Biochemist: How does a helical minibinder grip a surface made largely of loops, where small polar side chains mix with a few charges and hydrophobic groups? Our target is the Secretion system C-terminal sorting domain-containing protein from Spirosoma.

Target sequence: MFLVGPVKSFGQVIYSNTFTGASACPTQGNTPVVSANATGTPFTRSTVTCTAFTGVFNSATLNNTASINNSSYIEFSVTANANAKLNVTSLSFVRDASNSAPNQLEVRYSTDGFATSTSWGAAPITPTTGASTIWDFADFSVPGGTTLTFRFYPYGTQRADLGAGTASGTTGTFSVDNVTLNGTSPLPVNLVSFVGKASKNGVVLTWVTAWEEENQGFEVQKSMDAKSFEGAGFVDGKNSSKTQSVYEFTDQNVLPGLTYYYRLKQKDLNGETSTSKLVGVRAWADEQEAGIVIYPNPSQGMFTVSGNDLDKAGIHLYAPSGAEIPIQIAETENRQKLDIQVKTFLPPGIYFLTNNAPDGMGIKRLKVLFSK

Starting binder: MKKFTKEELEKLLEKNLKDLKEKVDEVYEAFKDDPEKIKEFFDDFFGMMRDAIKRKIKEKEEE

Modelled complex:
Amino acid sequence: MFLVGPVKSFGQVIYSNTFTGASACPTQGNTPVVSANATGTPFTRSTVTCTAFTGVFNSATLNNTASINNSSYIEFSVTANANAKLNVTSLSFVRDASNSAPNQLEVRYSTDGFATSTSWGAAPITPTTGASTIWDFADFSVPGGTTLTFRFYPYGTQRADLGAGTASGTTGTFSVDNVTLNGTSPLPVNLVSFVGKASKNGVVLTWVTAWEEENQGFEVQKSMDAKSFEGAGFVDGKNSSKTQSVYEFTDQNVLPGLTYYYRLKQKDLNGETSTSKLVGVRAWADEQEAGIVIYPNPSQGMFTVSGNDLDKAGIHLYAPSGAEIPIQIAETENRQKLDIQVKTFLPPGIYFLTNNAPDGMGIKRLKVLFSK
Amino acid sequence: MKKFTKEELEKLLEKNLKDLKEKVDEVYEAFKDDPEKIKEFFDDFFGMMRDAIKRKIKEKEEE
């Protein structure tokens, strides 16, 4: 049985372009092979022009001056899908110049549209054989949805064959072949399921991963409004796993009958994060009507009212006779909780708390039992 | 180590002839009135063709 899981190995490839095809200035054969969690572009030209030579990406009209021309280059790009990332380790390519071509090459990359860039530095190109080249820059990561672009800048006044005269900016040619961006484009986590269940001890969350790669773990986040989230705990991941892993977390800090929204914030070993879909769970409640709870019940004259849509002005307490009982209401830091103090002595028995809904949906009544 | 077949050599020749024909079209469109540019253009092309053949031979030696 073969489970598909990432195995970290030498020479994993994000992008490959070999320019194989029938076109001399390849409009065919300029389609890269790109890893499953990314997209990549064909090579394109700025200022330099297409010139015939099948099987490579060949360009003429080169910069034959002593300095790089920021408008004179060839380029390609890679973008990880929004739910993935790029882990980039090196760029490999074959480079070649014709006899009269300028003999210097600079390569740069950028993740911000060349507002800033990282430079390889200049190196010579010669016409005698294609030179296999590896730029082994410091490894880096690119967030999902961000585009990584490489630009190749041929330039220089000296001919590639070192012959007499100035390099040609018209007939000299520069080509690349076998362009390979080495690295991975991992998904942070392959989450099979994420569910929640109410229990008497709190909300129990369970999730399953199909596999994990460079996974530090999961921050469990919770919210009462599905908009503002706070951390509820952290569960360590497996770092790397080729098989399913099952996780459990219990949130004991919940109020009965209230709805909480949860999500997982996965953190990888590099500190990058991604989030799961939401799971809504209504916390366990034994004896209360939906959405509103009173505790303690029975009470000795002081209790808390918790629920959605509480309105301080809408809270009233009544005797069975219909007489209103004087109460003092205190707001708490949690806008879904009100603390109630009865201001008079009440005989033991059943009383009725009312809550008028702020949206005009009517009056809800709850039984409150007072004991001695 | 693999050797070239006749069919591989024929395909290589056909590729080079196709590239050369396209180079002639480029020369005519760009440099027809400039003999020194024509000479330089073909020198660049034939240099590249020789380098590509050398690379193909090297690949066969490494198989």

Structural biologist: Any polar group it buries needs a partner to replace the water it loses. We can compare each design with the parent sequence, meaning the best so far. All the structures and effects are computational predictions, assessed at the interface rather than measured.

Biochemist: What does E26->P do in the binder's first helix?

Structural biologist: Predicted affinity falls. E26 hydrogen-bonds to target T51 and the backbone of target A52, whereas the proline design cannot be placed reliably. Proline removes the carboxylate and may also distort the helix.

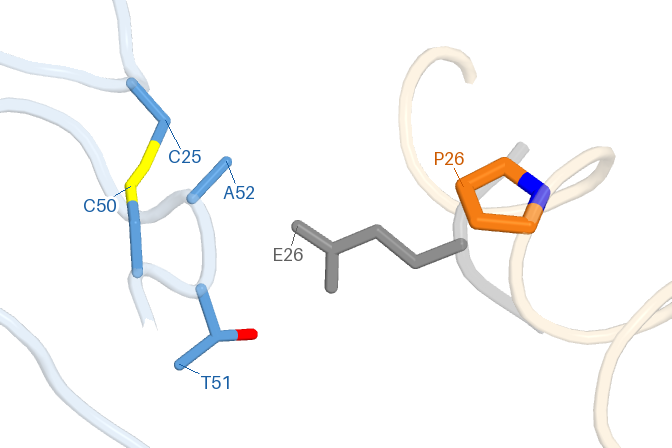
E26->P near target T51 and A52, with the old side chain gray, the new one orange and target residues blue. The close-ups each come from a single predicted structure, whose polar contacts are dashed; some don't hold up in repeat predictions, and the text doesn't count them.

Biochemist: And reversing a charge in that helix, with K15->E?

Structural biologist: Predicted affinity is about the same, so the parent sequence stays. Glutamate loses lysine's hydrogen bond to the backbone of target T54 but still rests against that residue, suggesting the bond contributes little.

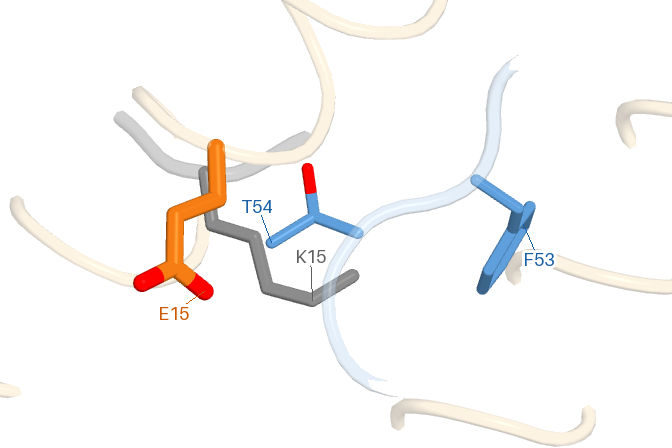
K15->E beside target F53 and T54.

Biochemist: What about A52->Y in the binder's second helix?

Structural biologist: That design is predicted to bind far more tightly, and becomes the parent sequence. Alanine touches only target F53, while tyrosine also reaches V56, probably covering more of this hydrophobic patch. Binder R55 also switches its salt bridge from target D96 to D177 and gains contact with target V94, which may contribute.

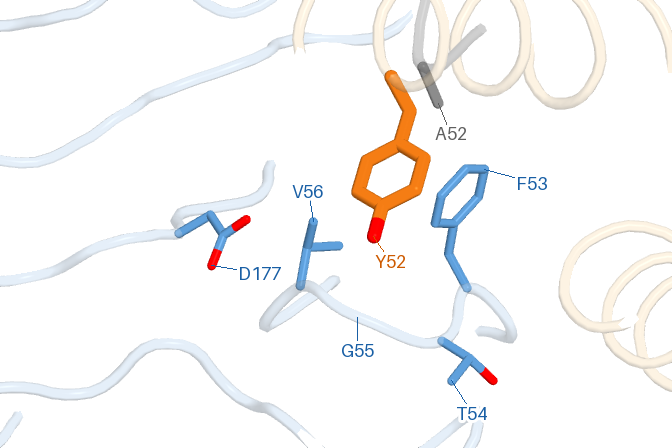
A52->Y with target F53, V56 and D177.

Biochemist: Back in the first helix, how does D19->M fare?

Structural biologist: It is expected to reduce affinity. Aspartate hydrogen-bonds to both the side chain and backbone of target T54. Methionine lies against target A52 and T54 but makes neither bond, and nonpolar contact seems a poor replacement.

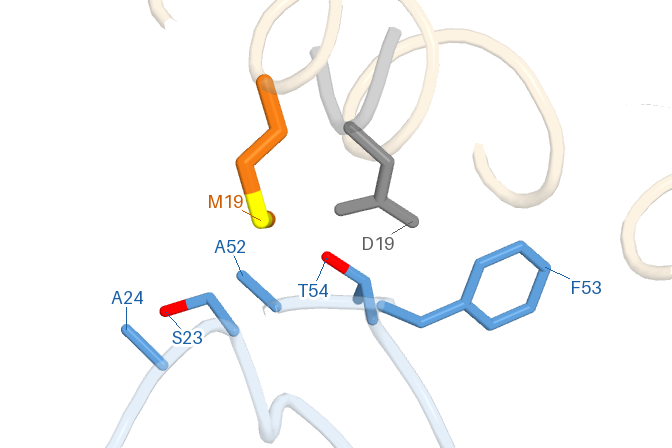
D19->M near target A52, F53 and T54.

Biochemist: What happens with D51->R in the second helix?

Structural biologist: Predicted affinity rises, and the substitution is carried forward. Aspartate sits close to target D96, another negative charge. Arginine turns that likely repulsion into a salt bridge, and also hydrogen-bonds to target N99 and the backbone of target A97.

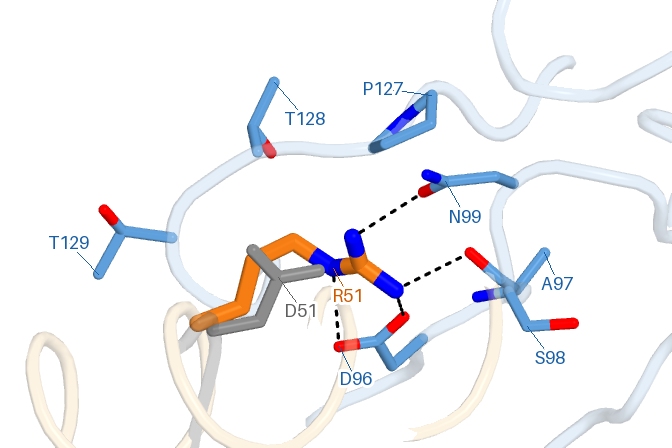
D51->R with target D96, A97 and N99.

Biochemist: And M48->W, a turn earlier?

Structural biologist: The design is predicted to bind far more weakly. Methionine fits against target F53 and N58, but with tryptophan no dependable binding arrangement emerges. The rigid double ring may be too bulky for a space that suits a flexible chain.

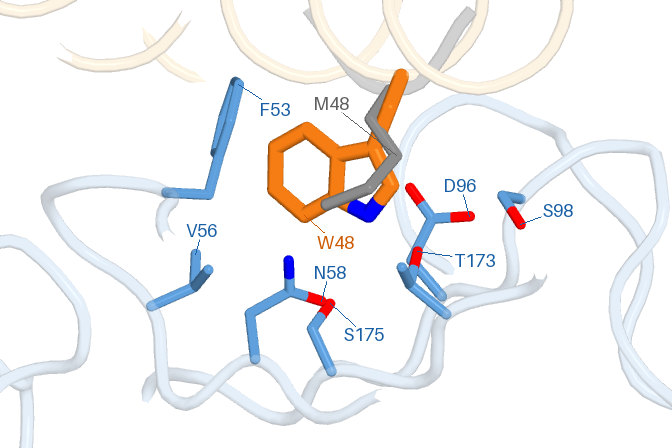
M48->W among target F53, V56, N58 and S98.

Biochemist: How about K54->H, further along that helix?

Structural biologist: Expected affinity hardly moves, and lysine stays. It only grazes target T129, and histidine finds no lasting partner, so this position looks peripheral.

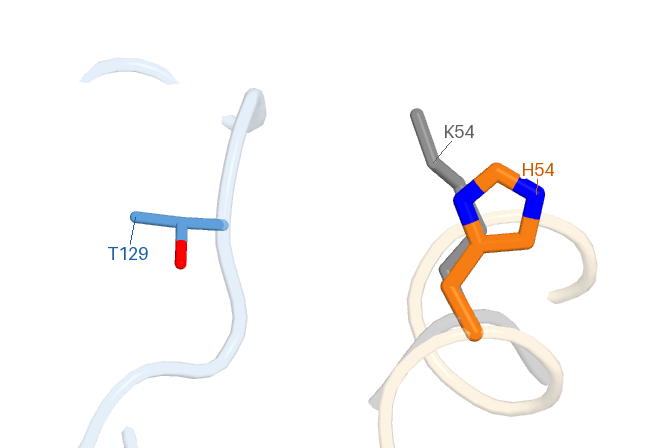
K54->H near target T129.

Biochemist: What does E59->G do near the binder's C terminus?

Structural biologist: It lowers predicted affinity. Glutamate hydrogen-bonds to target N178, while glycine makes no consistent contact. Losing that bond may be the cause, though glycine could also loosen the helix, and several first-helix contacts shift.

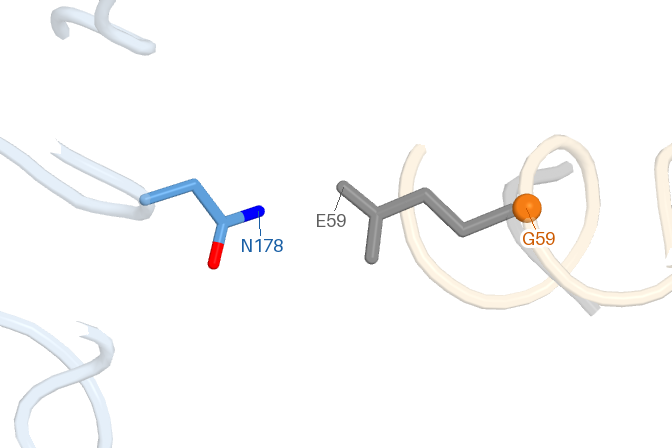
E59->G near target N178.

Biochemist: And M49->Y, in the middle of the second helix?

Structural biologist: It is expected to enhance affinity, and joins Y52 and R51 in the parent sequence. Both side chains touch target F53, so the contacts alone do not explain the gain. An aromatic ring may fit F53 better, and binder R51 also picks up contact with target T129.

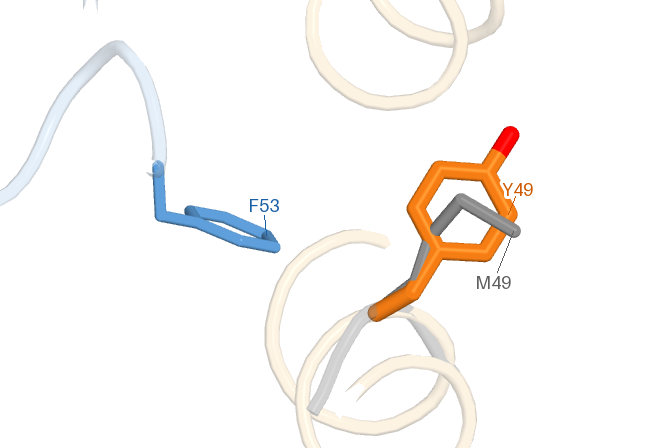
M49->Y beside target F53.

Biochemist: What about N16->F in the first helix?

Structural biologist: Predicted affinity falls sharply. Asparagine lies against target F53 and hydrogen-bonds to the backbone of target T54. Phenylalanine keeps no stable contact, suggesting this spot suits a small polar group despite the neighbouring ring.

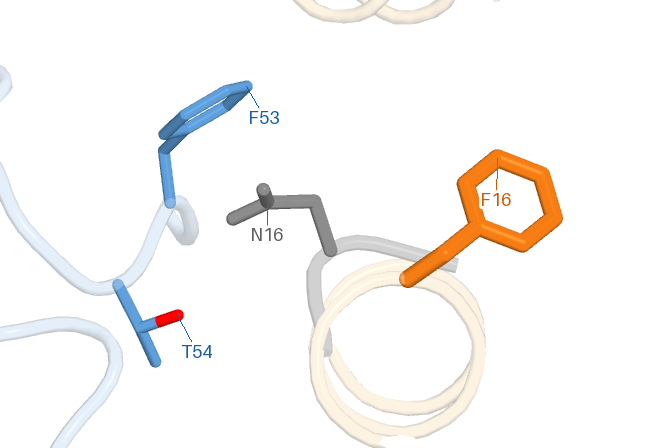
N16->F near target F53 and T54.

Biochemist: How does F41->S in the second helix compare?

Structural biologist: It is predicted to bind about as tightly, and is not kept. Either side chain only brushes target T171. Elsewhere, binder E26 gains contacts while binder N16 loses them, with no evident net effect.

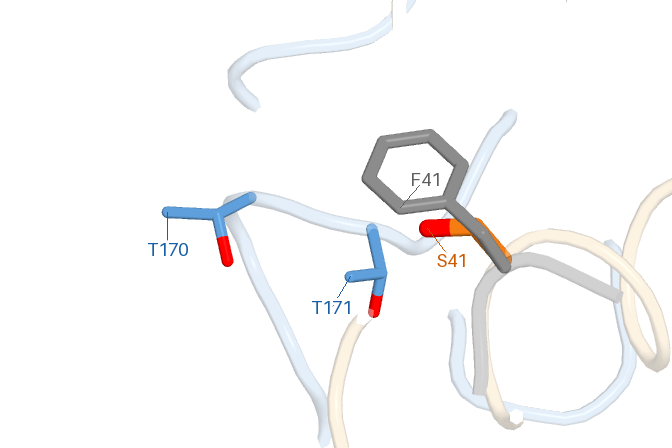
F41->S near target T170 and T171.

Biochemist: What does K15->E do in the current parent sequence?

Structural biologist: Again, predicted affinity is essentially unchanged, and K15 remains. Lysine and glutamate both lean on target T54, so the sign of the charge seems unimportant here.

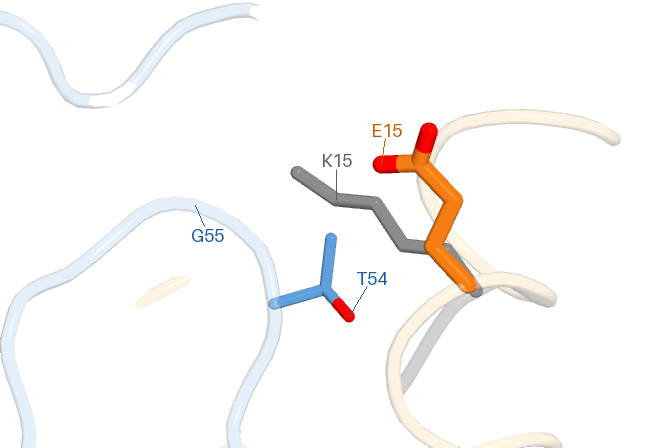
K15->E beside target T54 and G55.

Biochemist: And E40->I, early in the second helix?

Structural biologist: That is expected to reduce affinity greatly. Glutamate forms a salt bridge with target R159 and hydrogen-bonds to target S168 and T171. Isoleucine retains only a nonpolar contact with T171, probably leaving those polar groups less well satisfied.

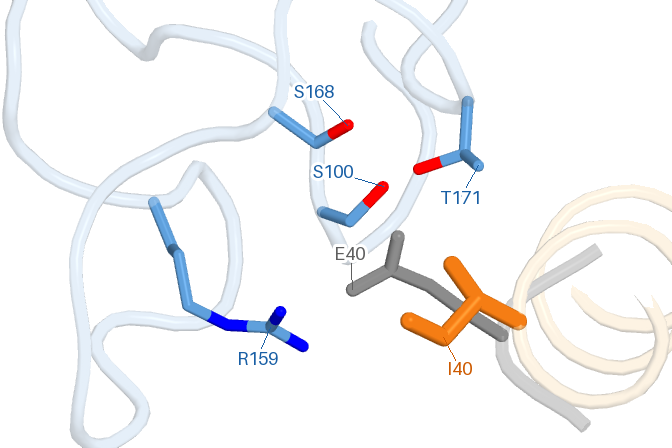
E40->I with target S100, R159, S168 and T171.

Biochemist: What about D19->E in the first helix?

Structural biologist: The design is predicted to bind much more weakly. Glutamate keeps the hydrogen bonds to target T54 but loses aspartate's close contact with target A52 and F53. Taken with the methionine result, this suggests the position needs a short side chain as well as a polar one.

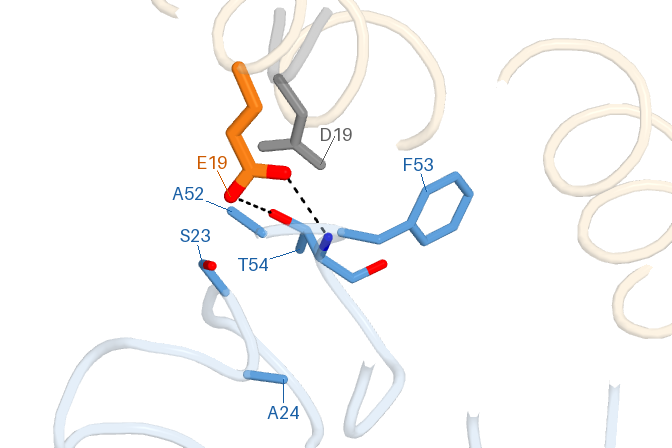
D19->E near target A52, F53 and T54.

Biochemist: How does D44->L fare in the second helix?

Structural biologist: Predicted affinity drops steeply. Aspartate hydrogen-bonds to target S98 and S100, and to the backbone of target N99 and S100. Leucine's side chain cannot make such bonds, which may be why this design has no trustworthy placement on the target.

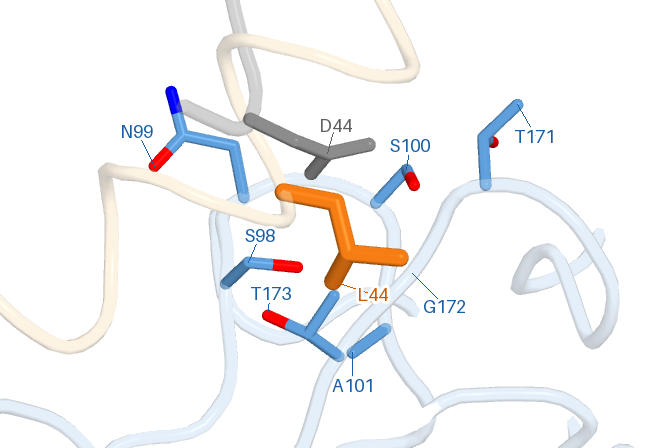
D44->L, overlaid on the parent sequence's pose, near target S98, N99 and S100.

Biochemist: And G47->D, a turn further on?

Structural biologist: A large loss of affinity is predicted. Glycine scarcely meets target N99, whereas aspartate presses against it and adds a hydrogen bond, so the local contacts do not explain the loss. Binder N16 loses its hold on target F53 and T54, so perhaps the added side chain shifts the binder.

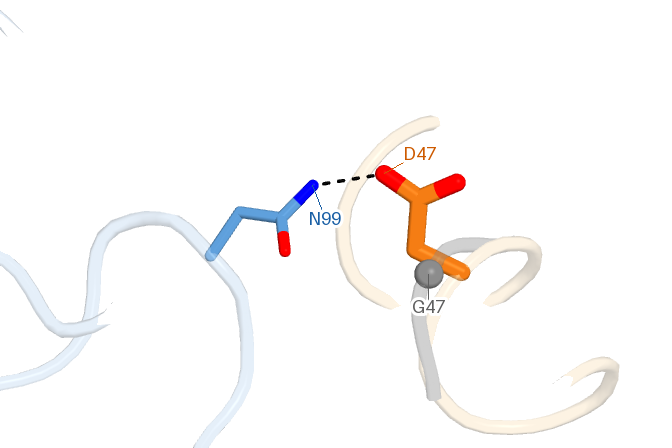
G47->D beside target N99.

Biochemist: Which design ranks highest overall?

Structural biologist: The one combining A52->Y, D51->R and M49->Y, which is predicted to bind far more tightly than the starting binder, with a confidently modelled interface.

Its sequence: MKKFTKEELEKLLEKNLKDLKEKVDEVYEAFKDDPEKIKEFFDDFFGMYRRYIKRKIKEKEEE

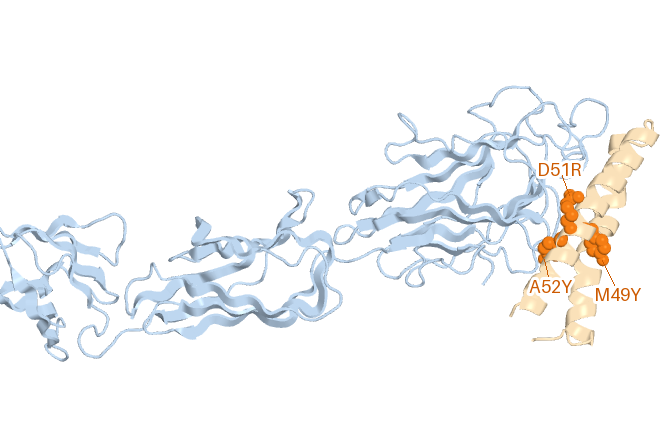
The whole complex, with the target pale blue, the binder pale orange and binder Y49, R51 and Y52 as orange spheres.

Biochemist: So what does this target want from a binder?

Structural biologist: The predictions favor a hydrophobic centre surrounded by closely fitted polar groups. Around target F53, that means tyrosines at binder positions 49 and 52, the latter also reaching target V56, and a flexible methionine at 48. The target's acidic D96 and D177 suit positive partners, supplied by binder R51, R55 and K56.

For the loops, they favor short polar N16 and D19 on the binder facing target T54, binder D44 facing target S98 to S100, and binder E40 facing target R159. Binder E26 and E59 are worth keeping, though each is compared only with a residue that destabilizes helices. Binder positions 15, 41 and 54 tolerate the substitutions examined.

The predictions argue against replacing the polar anchors with hydrophobic residues, lengthening D19, adding tryptophan at 48 or aspartate at 47, and putting proline at 26 or glycine at 59.